The starting design is a helical minibinder of 93 residues, modelled with its second and fourth helices lying against a largely helical stretch of the bacterial Tn5 transposase.

Target sequence: MSVIAWRIFFITLVARESPNLPCTFLLANEEWNVLYTKIHHTKHYPETPPTIRETVKWIAQLGGFLARKNDGEPGPITLWRGWKRLIDLAEGWNLALS

Starting binder: SYNPATMSESEMRALARETVPEARRELAAEAGEAAGEEGLSPAERSMRRQLITLKAMLKVRDKLMASGEEAMEGISEKWMRRMFMIAKDVVNQ

From binder helix 2, M47, L51, L54, K55, M57, L58 and R61 cover a nonpolar strip made of target W6, F10, V14, L21 and F25, while binder Q50 hydrogen-bonds to target S18. Binder I75, in a loop, also rests on target W6. From helix 4, E77, M80 and F84 between them meet target W6, F9, F10, L13 and E17. Binder K88 forms a salt bridge with target E17, and binder R81 lies near the like charge of target R16.

The structures and binding effects described here, however plausible, are all computed rather than measured.

## Arginine at 64

Binder L64, in helix 2, only grazes target W6. Does L64R hurt the binder's binding?

Yes, it is predicted to hurt, and the starting design remains the running best. The variant has no reliable placement on the target, so we cannot read its contacts. Perhaps a charged group is unwelcome where leucine offers a compact, nonpolar surface.

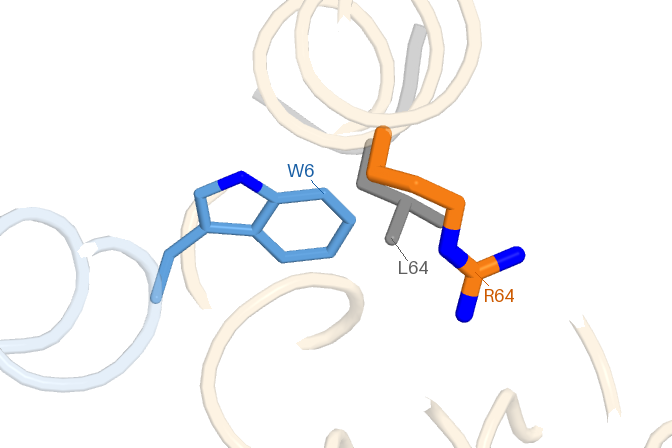
L64R beside target W6, with the old side chain in gray, the new one in orange and the target in blue. Dashes in these pictures mark polar contacts in a single prediction; only those that persist from model to model count as bonds in the text.

## Valine at 57

Binder M57, in helix 2, lies against target W6 and F10. After M57V, does the binder bind the target more or less avidly?

Far less avidly, the prediction says, so we keep methionine. No dependable bound structure emerges. A long, flexible methionine can mould itself to aromatic rings, and the short, branched valine probably cannot reach them.

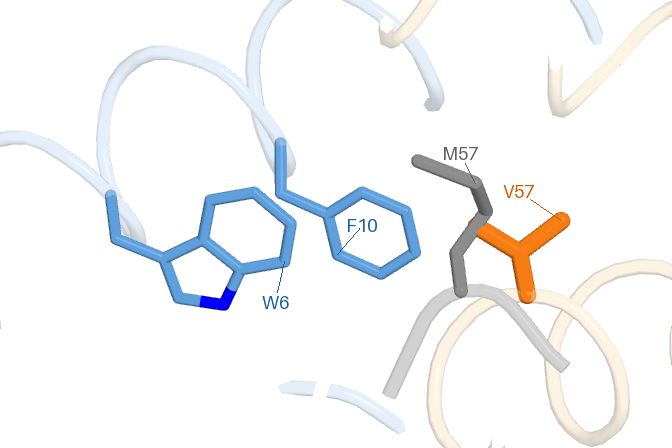
M57V with target W6 and F10.

## Valine at 75

Binder I75 reaches target W6 from the loop before helix 4. Is I75V deleterious to binding of the target?

No; it is computed to be advantageous, and this variant becomes the running best. V75 still touches target W6, and binder M72 now joins it there. Removing a methyl group may let the loop and its neighbours settle more closely around the ring.

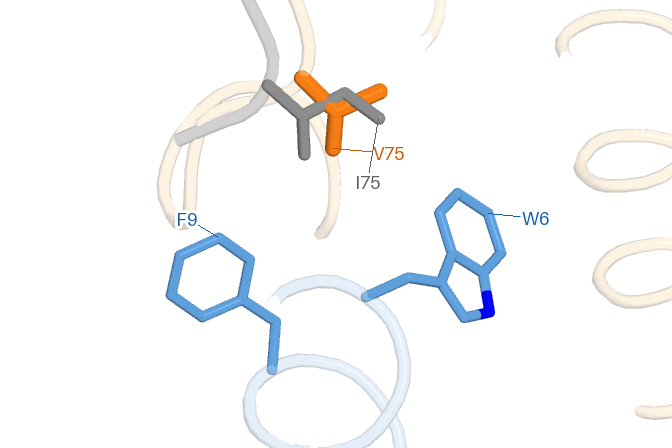
I75V near target W6 and F9.

## Tryptophan at 72

In the running best, binder M72 of helix 3 leans on target W6. Does M72W cost us anything in binding to the target?

Yes, predicted binding falls, and methionine stays. W72 touches target M1 and W6 and hydrogen-bonds to the M1 backbone, but binder M57 loses its contact with W6. The bulky ring plausibly buys its new contacts by disturbing more valuable packing.

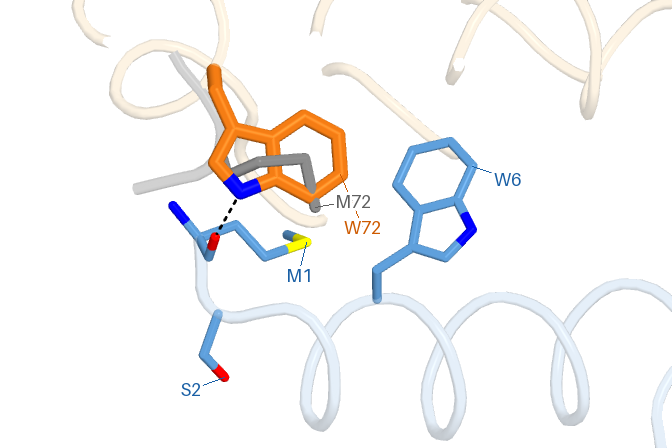
M72W with target M1, S2 and W6.

## Glutamate at 55

Binder K55, in helix 2, runs alongside target F25. Does K55E hurt binding?

Yes, in the model it does, so lysine is retained. E55 makes no consistent contact with the target. Lysine carries its charge at the end of a hydrocarbon stem that can lie on a ring; glutamate, shorter and negative, is probably a poorer partner for an aromatic face.

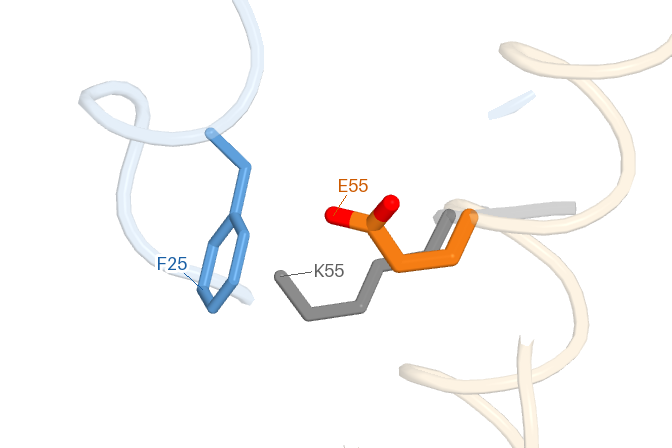
K55E next to target F25.

## Glutamine at 61

Binder R61, in helix 2, sits against target W6. After R61Q, is the target bound more or less avidly?

Much less avidly, by prediction, and the change is dropped. The variant cannot be placed with confidence. Arginine's flat, positive tip generally pairs well with tryptophan's electron-rich ring, and glutamine may lack both the reach and the charge to substitute.

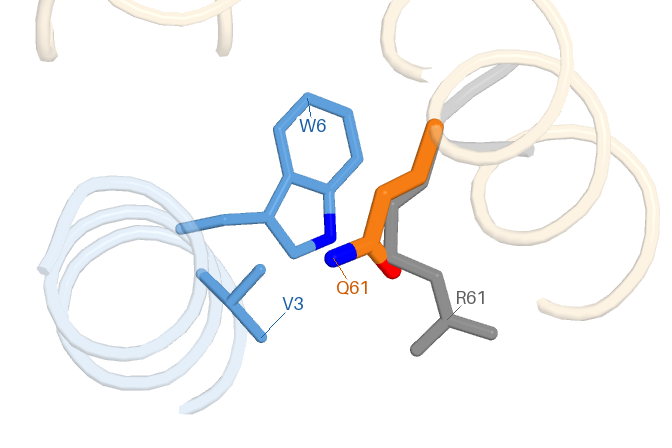
R61Q with target V3 and W6.

## Phenylalanine at 77

Binder E77, in helix 4, touches target F9. Is E77F deleterious to binding?

No, it is predicted to be about neutral, and the running best keeps glutamate. F77 spreads across target F9, T12, L13 and R16, while binder M65 gains target V3 and binder M85 gains target E17. The contacts do not explain why this wider footprint brings no clear benefit.

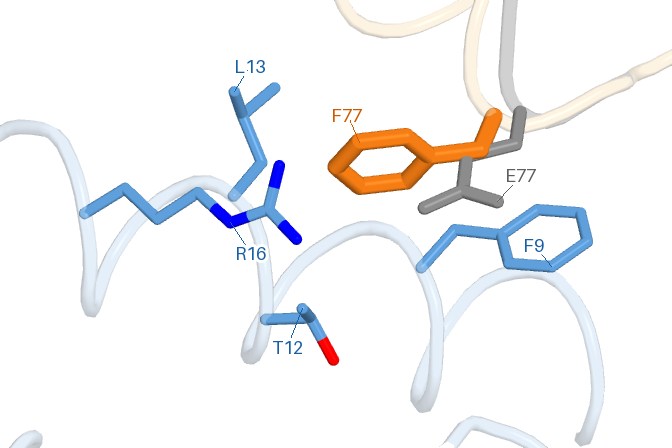
E77F among target F9, T12, L13 and R16.

## Phenylalanine at 64

We return to binder L64, at the fringe of target W6. Does L64F cost us any binding?

Yes, some computed binding is lost, so leucine remains. F64 finds no lasting hold on the target, although binder M65 picks up target V3 and binder W79 picks up target W6. Since both arginine and phenylalanine fare worse, leucine's size and shape may matter mainly for the binder's own packing.

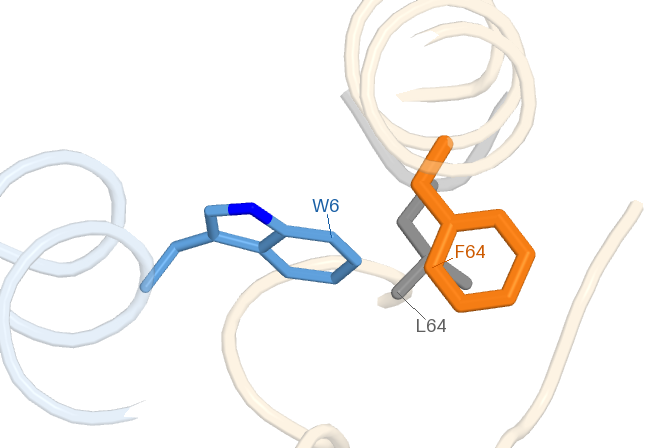
L64F beside target W6.

## Phenylalanine at 72

Binder M72 still presents a flexible chain to target W6. Does M72F, with a smaller ring than tryptophan, hurt binding?

Yes, it is expected to, and we keep M72. F72 meets target S2, V3 and W6, so contact is not lacking. Both aromatic replacements touch more of the target yet rank lower, suggesting that this spot prefers a pliable chain to a rigid ring.

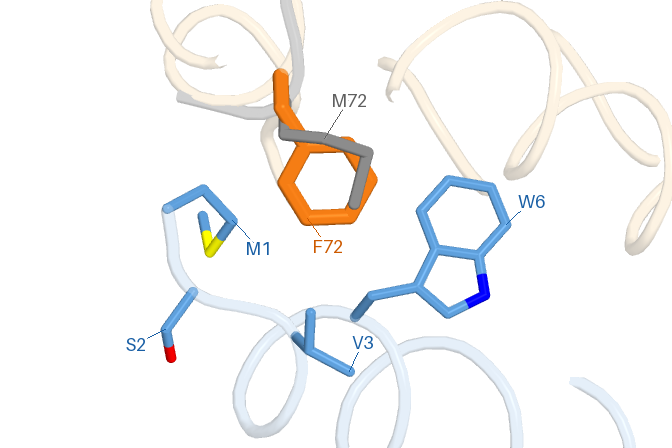
M72F with target M1, S2, V3 and W6.

## Alanine at 84

In the running best, binder F84 of helix 4 spans target F10, L13 and E17. After F84A, does the binder hold the target more or less avidly?

Less avidly, it seems from the model, so phenylalanine stays. A84 reaches only target L13, and binder M57 slips off target W6. Cutting the ring back to a methyl group likely leaves a gap and loosens the packing beyond it.

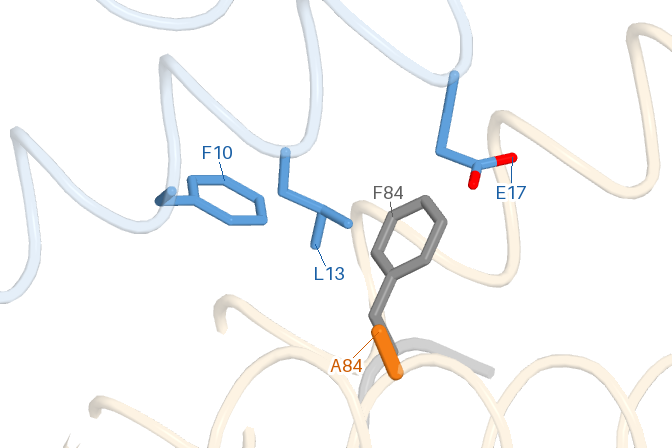
F84A facing target F10, L13 and E17.

## Histidine at 61

Consider again binder R61 and its contact with target W6. Is R61H deleterious to binding of the target?

Yes, it is deleterious in the prediction, and arginine is kept. H61 does touch target W6, but binder M57 no longer does. Histidine's flat ring may replace part of arginine's contribution, which would fit a smaller penalty than glutamine's, but it is shorter than arginine and usually uncharged.

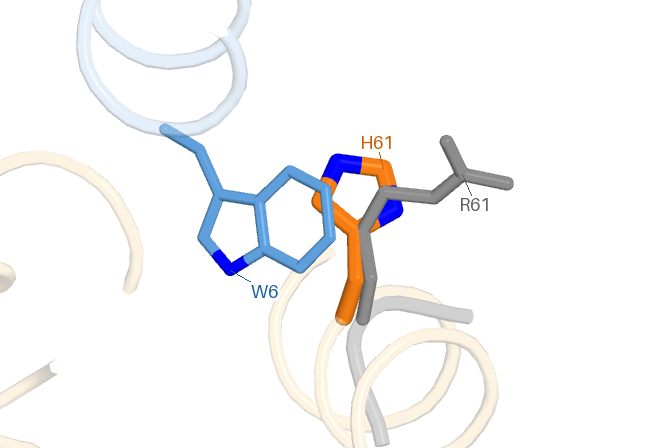
R61H next to target W6.

## Alanine at 75

Binder V75, already trimmed from isoleucine, rests on target W6. Does trimming further with V75A cost us anything?

Yes, a great deal of predicted binding is lost, and valine stays. The model offers no trustworthy arrangement of the complex. Taken together, the three side chains suggest a narrow size preference: isoleucine is somewhat too large, while alanine is too small to support the target's tryptophan.

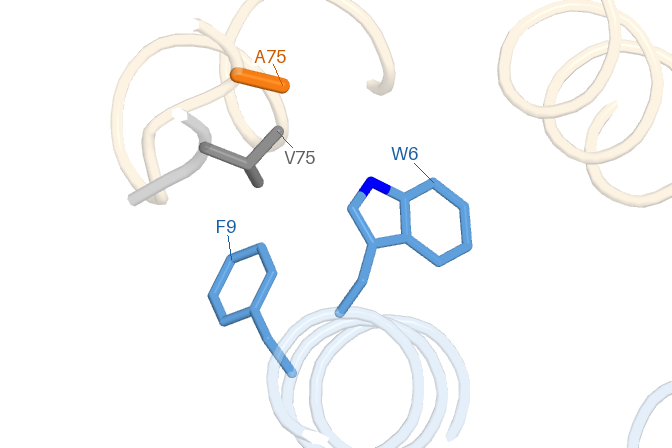
V75A near target W6 and F9.

## Glutamine at 51

Binder L51, in helix 2, covers target L21 and F25. Does L51Q hurt the binder's binding?

No, it is predicted to help, and Q51 joins V75 in the running best. Glutamine touches the same target residues, so the contacts alone do not account for the gain. At this end of the interface, its stem may preserve the packing while its amide faces water more comfortably than leucine's tip.

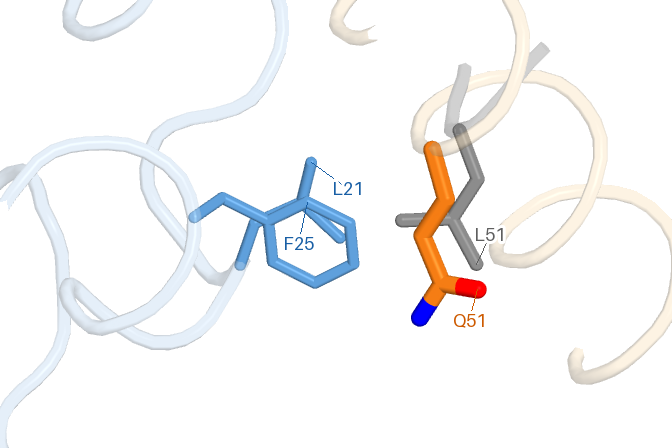
L51Q with target L21 and F25.

## Isoleucine at 58

Binder L58, in helix 2, presses on target F10. After L58I, does the binder bind more or less avidly?

Apparently neither; computed binding looks about the same, and leucine is retained. I58 only brushes target F10 and F25. Meanwhile, binder M72 gains a backbone-to-backbone hydrogen bond with target M1, and binder V75 and M80 also come against M1. Those additions may offset the looser local fit.

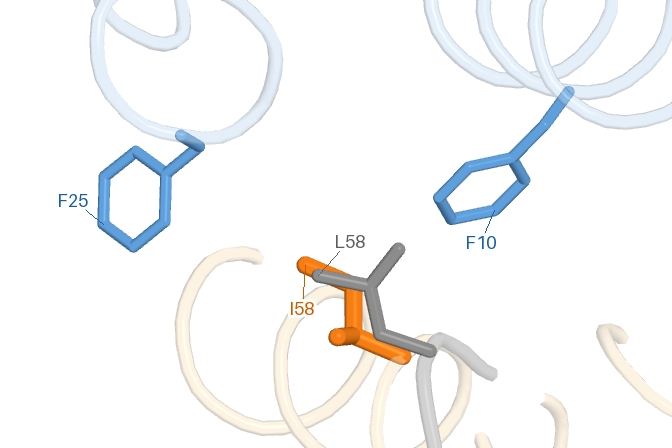
L58I alongside target F10 and F25.

## Lysine at 60

Binder V60, in helix 2, has only a glancing contact with target W6. Is V60K deleterious to binding?

Yes, it is modelled as deleterious, so we keep valine. K60 has no regular partner on the target, though binder W79 now reaches target W6. The contacts give no clear cause; a long, charged chain may unsettle the binder's packing beside the interface.

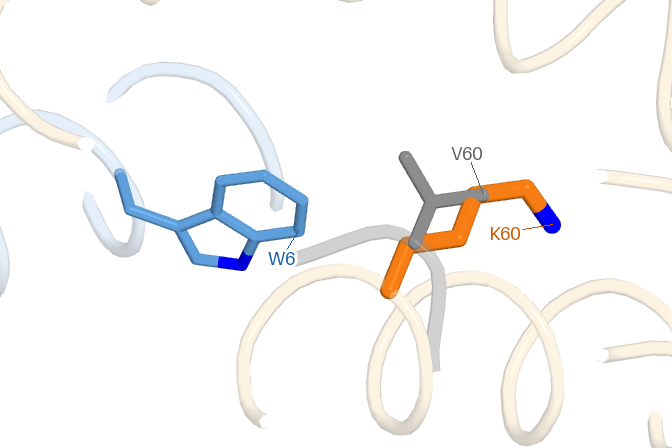
V60K near target W6.

## Valine at 54

In the running best, binder L54 of helix 2 sits among target F10, V14, L21 and F25. Does L54V cost us anything in binding to the target?

No, it brings a large predicted gain, and V54 enters the running best with Q51 and V75. Valine gives up target F25 but keeps F10, V14 and L21. Elsewhere, binder M47 reaches target N20, binder L58 reaches target L26, and the backbones of binder M72 and target M1 form a hydrogen bond. The shorter side chain plausibly lets the whole binder seat more snugly.

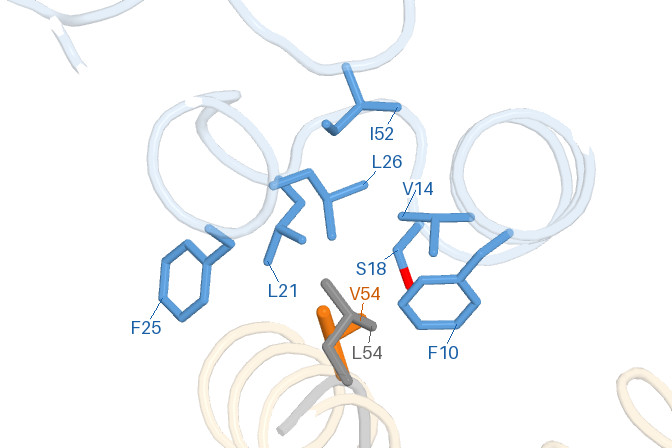
L54V amid target residues including F10, V14, L21, F25 and L26.

## Valine at 81

Binder R81, in helix 4, touches target L13 and lies close to the positive target R16. Does R81V hurt binding?

No, predicted binding is essentially unchanged, and the running best keeps arginine. V81 maintains the contact with target L13, and binder V54 gains target L26. Removing the like charge brings no clear reward, perhaps because water already screens the repulsion.

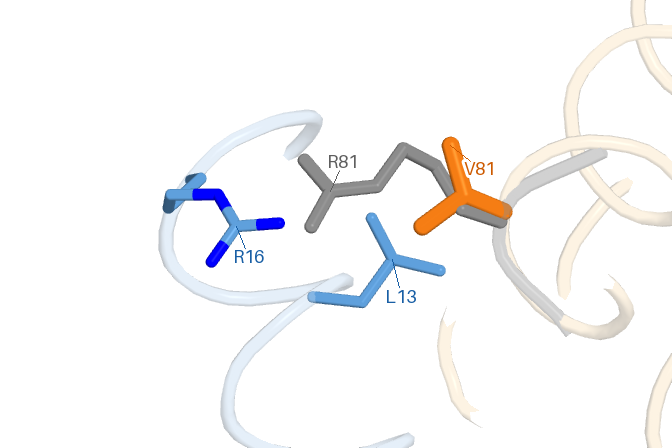
R81V with target L13 and R16.

## The best design and what the target wants

The overall best carries L51Q, L54V and I75V. It is predicted to bind far better than the starting design, with a confidently modelled interface.

Final binder: SYNPATMSESEMRALARETVPEARRELAAEAGEAAGEEGLSPAERSMRRQQITVKAMLKVRDKLMASGEEAMEGVSEKWMRRMFMIAKDVVNQ

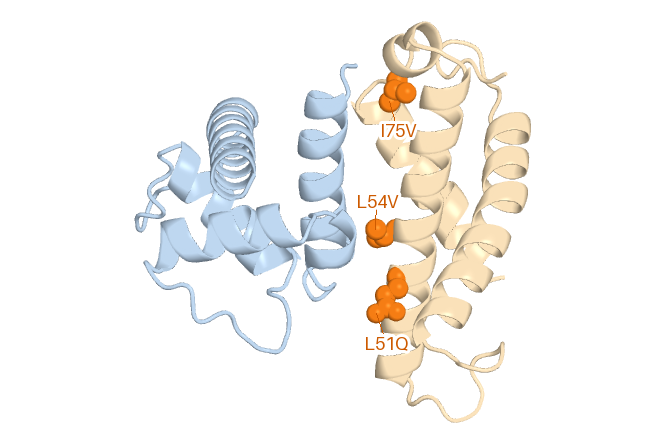
The whole final complex, with the target in pale blue, the binder in pale orange and the side chains changed by L51Q, L54V and I75V as orange spheres.

The predictions favor a binder that surrounds target W6 and F10 with closely fitted side chains. On the binder, that means flexible methionines at 57 and 72, arginine at 61, valine at 75 and a large ring at 84. Toward target V14, L21 and F25, they favor a compact valine at binder position 54, glutamine at 51 and the long stem of lysine at 55. Binder M80, the hydrogen bond from Q50 to target S18 and the salt bridge from K88 to target E17 appear in both the starting and final interfaces, though no variant tests them. Binder positions 58, 77 and 81 tolerate the replacements tried without clear benefit.

The predictions disfavor aromatic rings at binder positions 64 and 72, positive charges at 60 and 64, glutamate at 55, and the shorter side chains tried at 57, 61 and 84. They reward modest trimming at 54 and 75, but strongly penalize going down to alanine at 75. Against this target, the modelled fit of a side chain appears to matter more than how many residues it touches.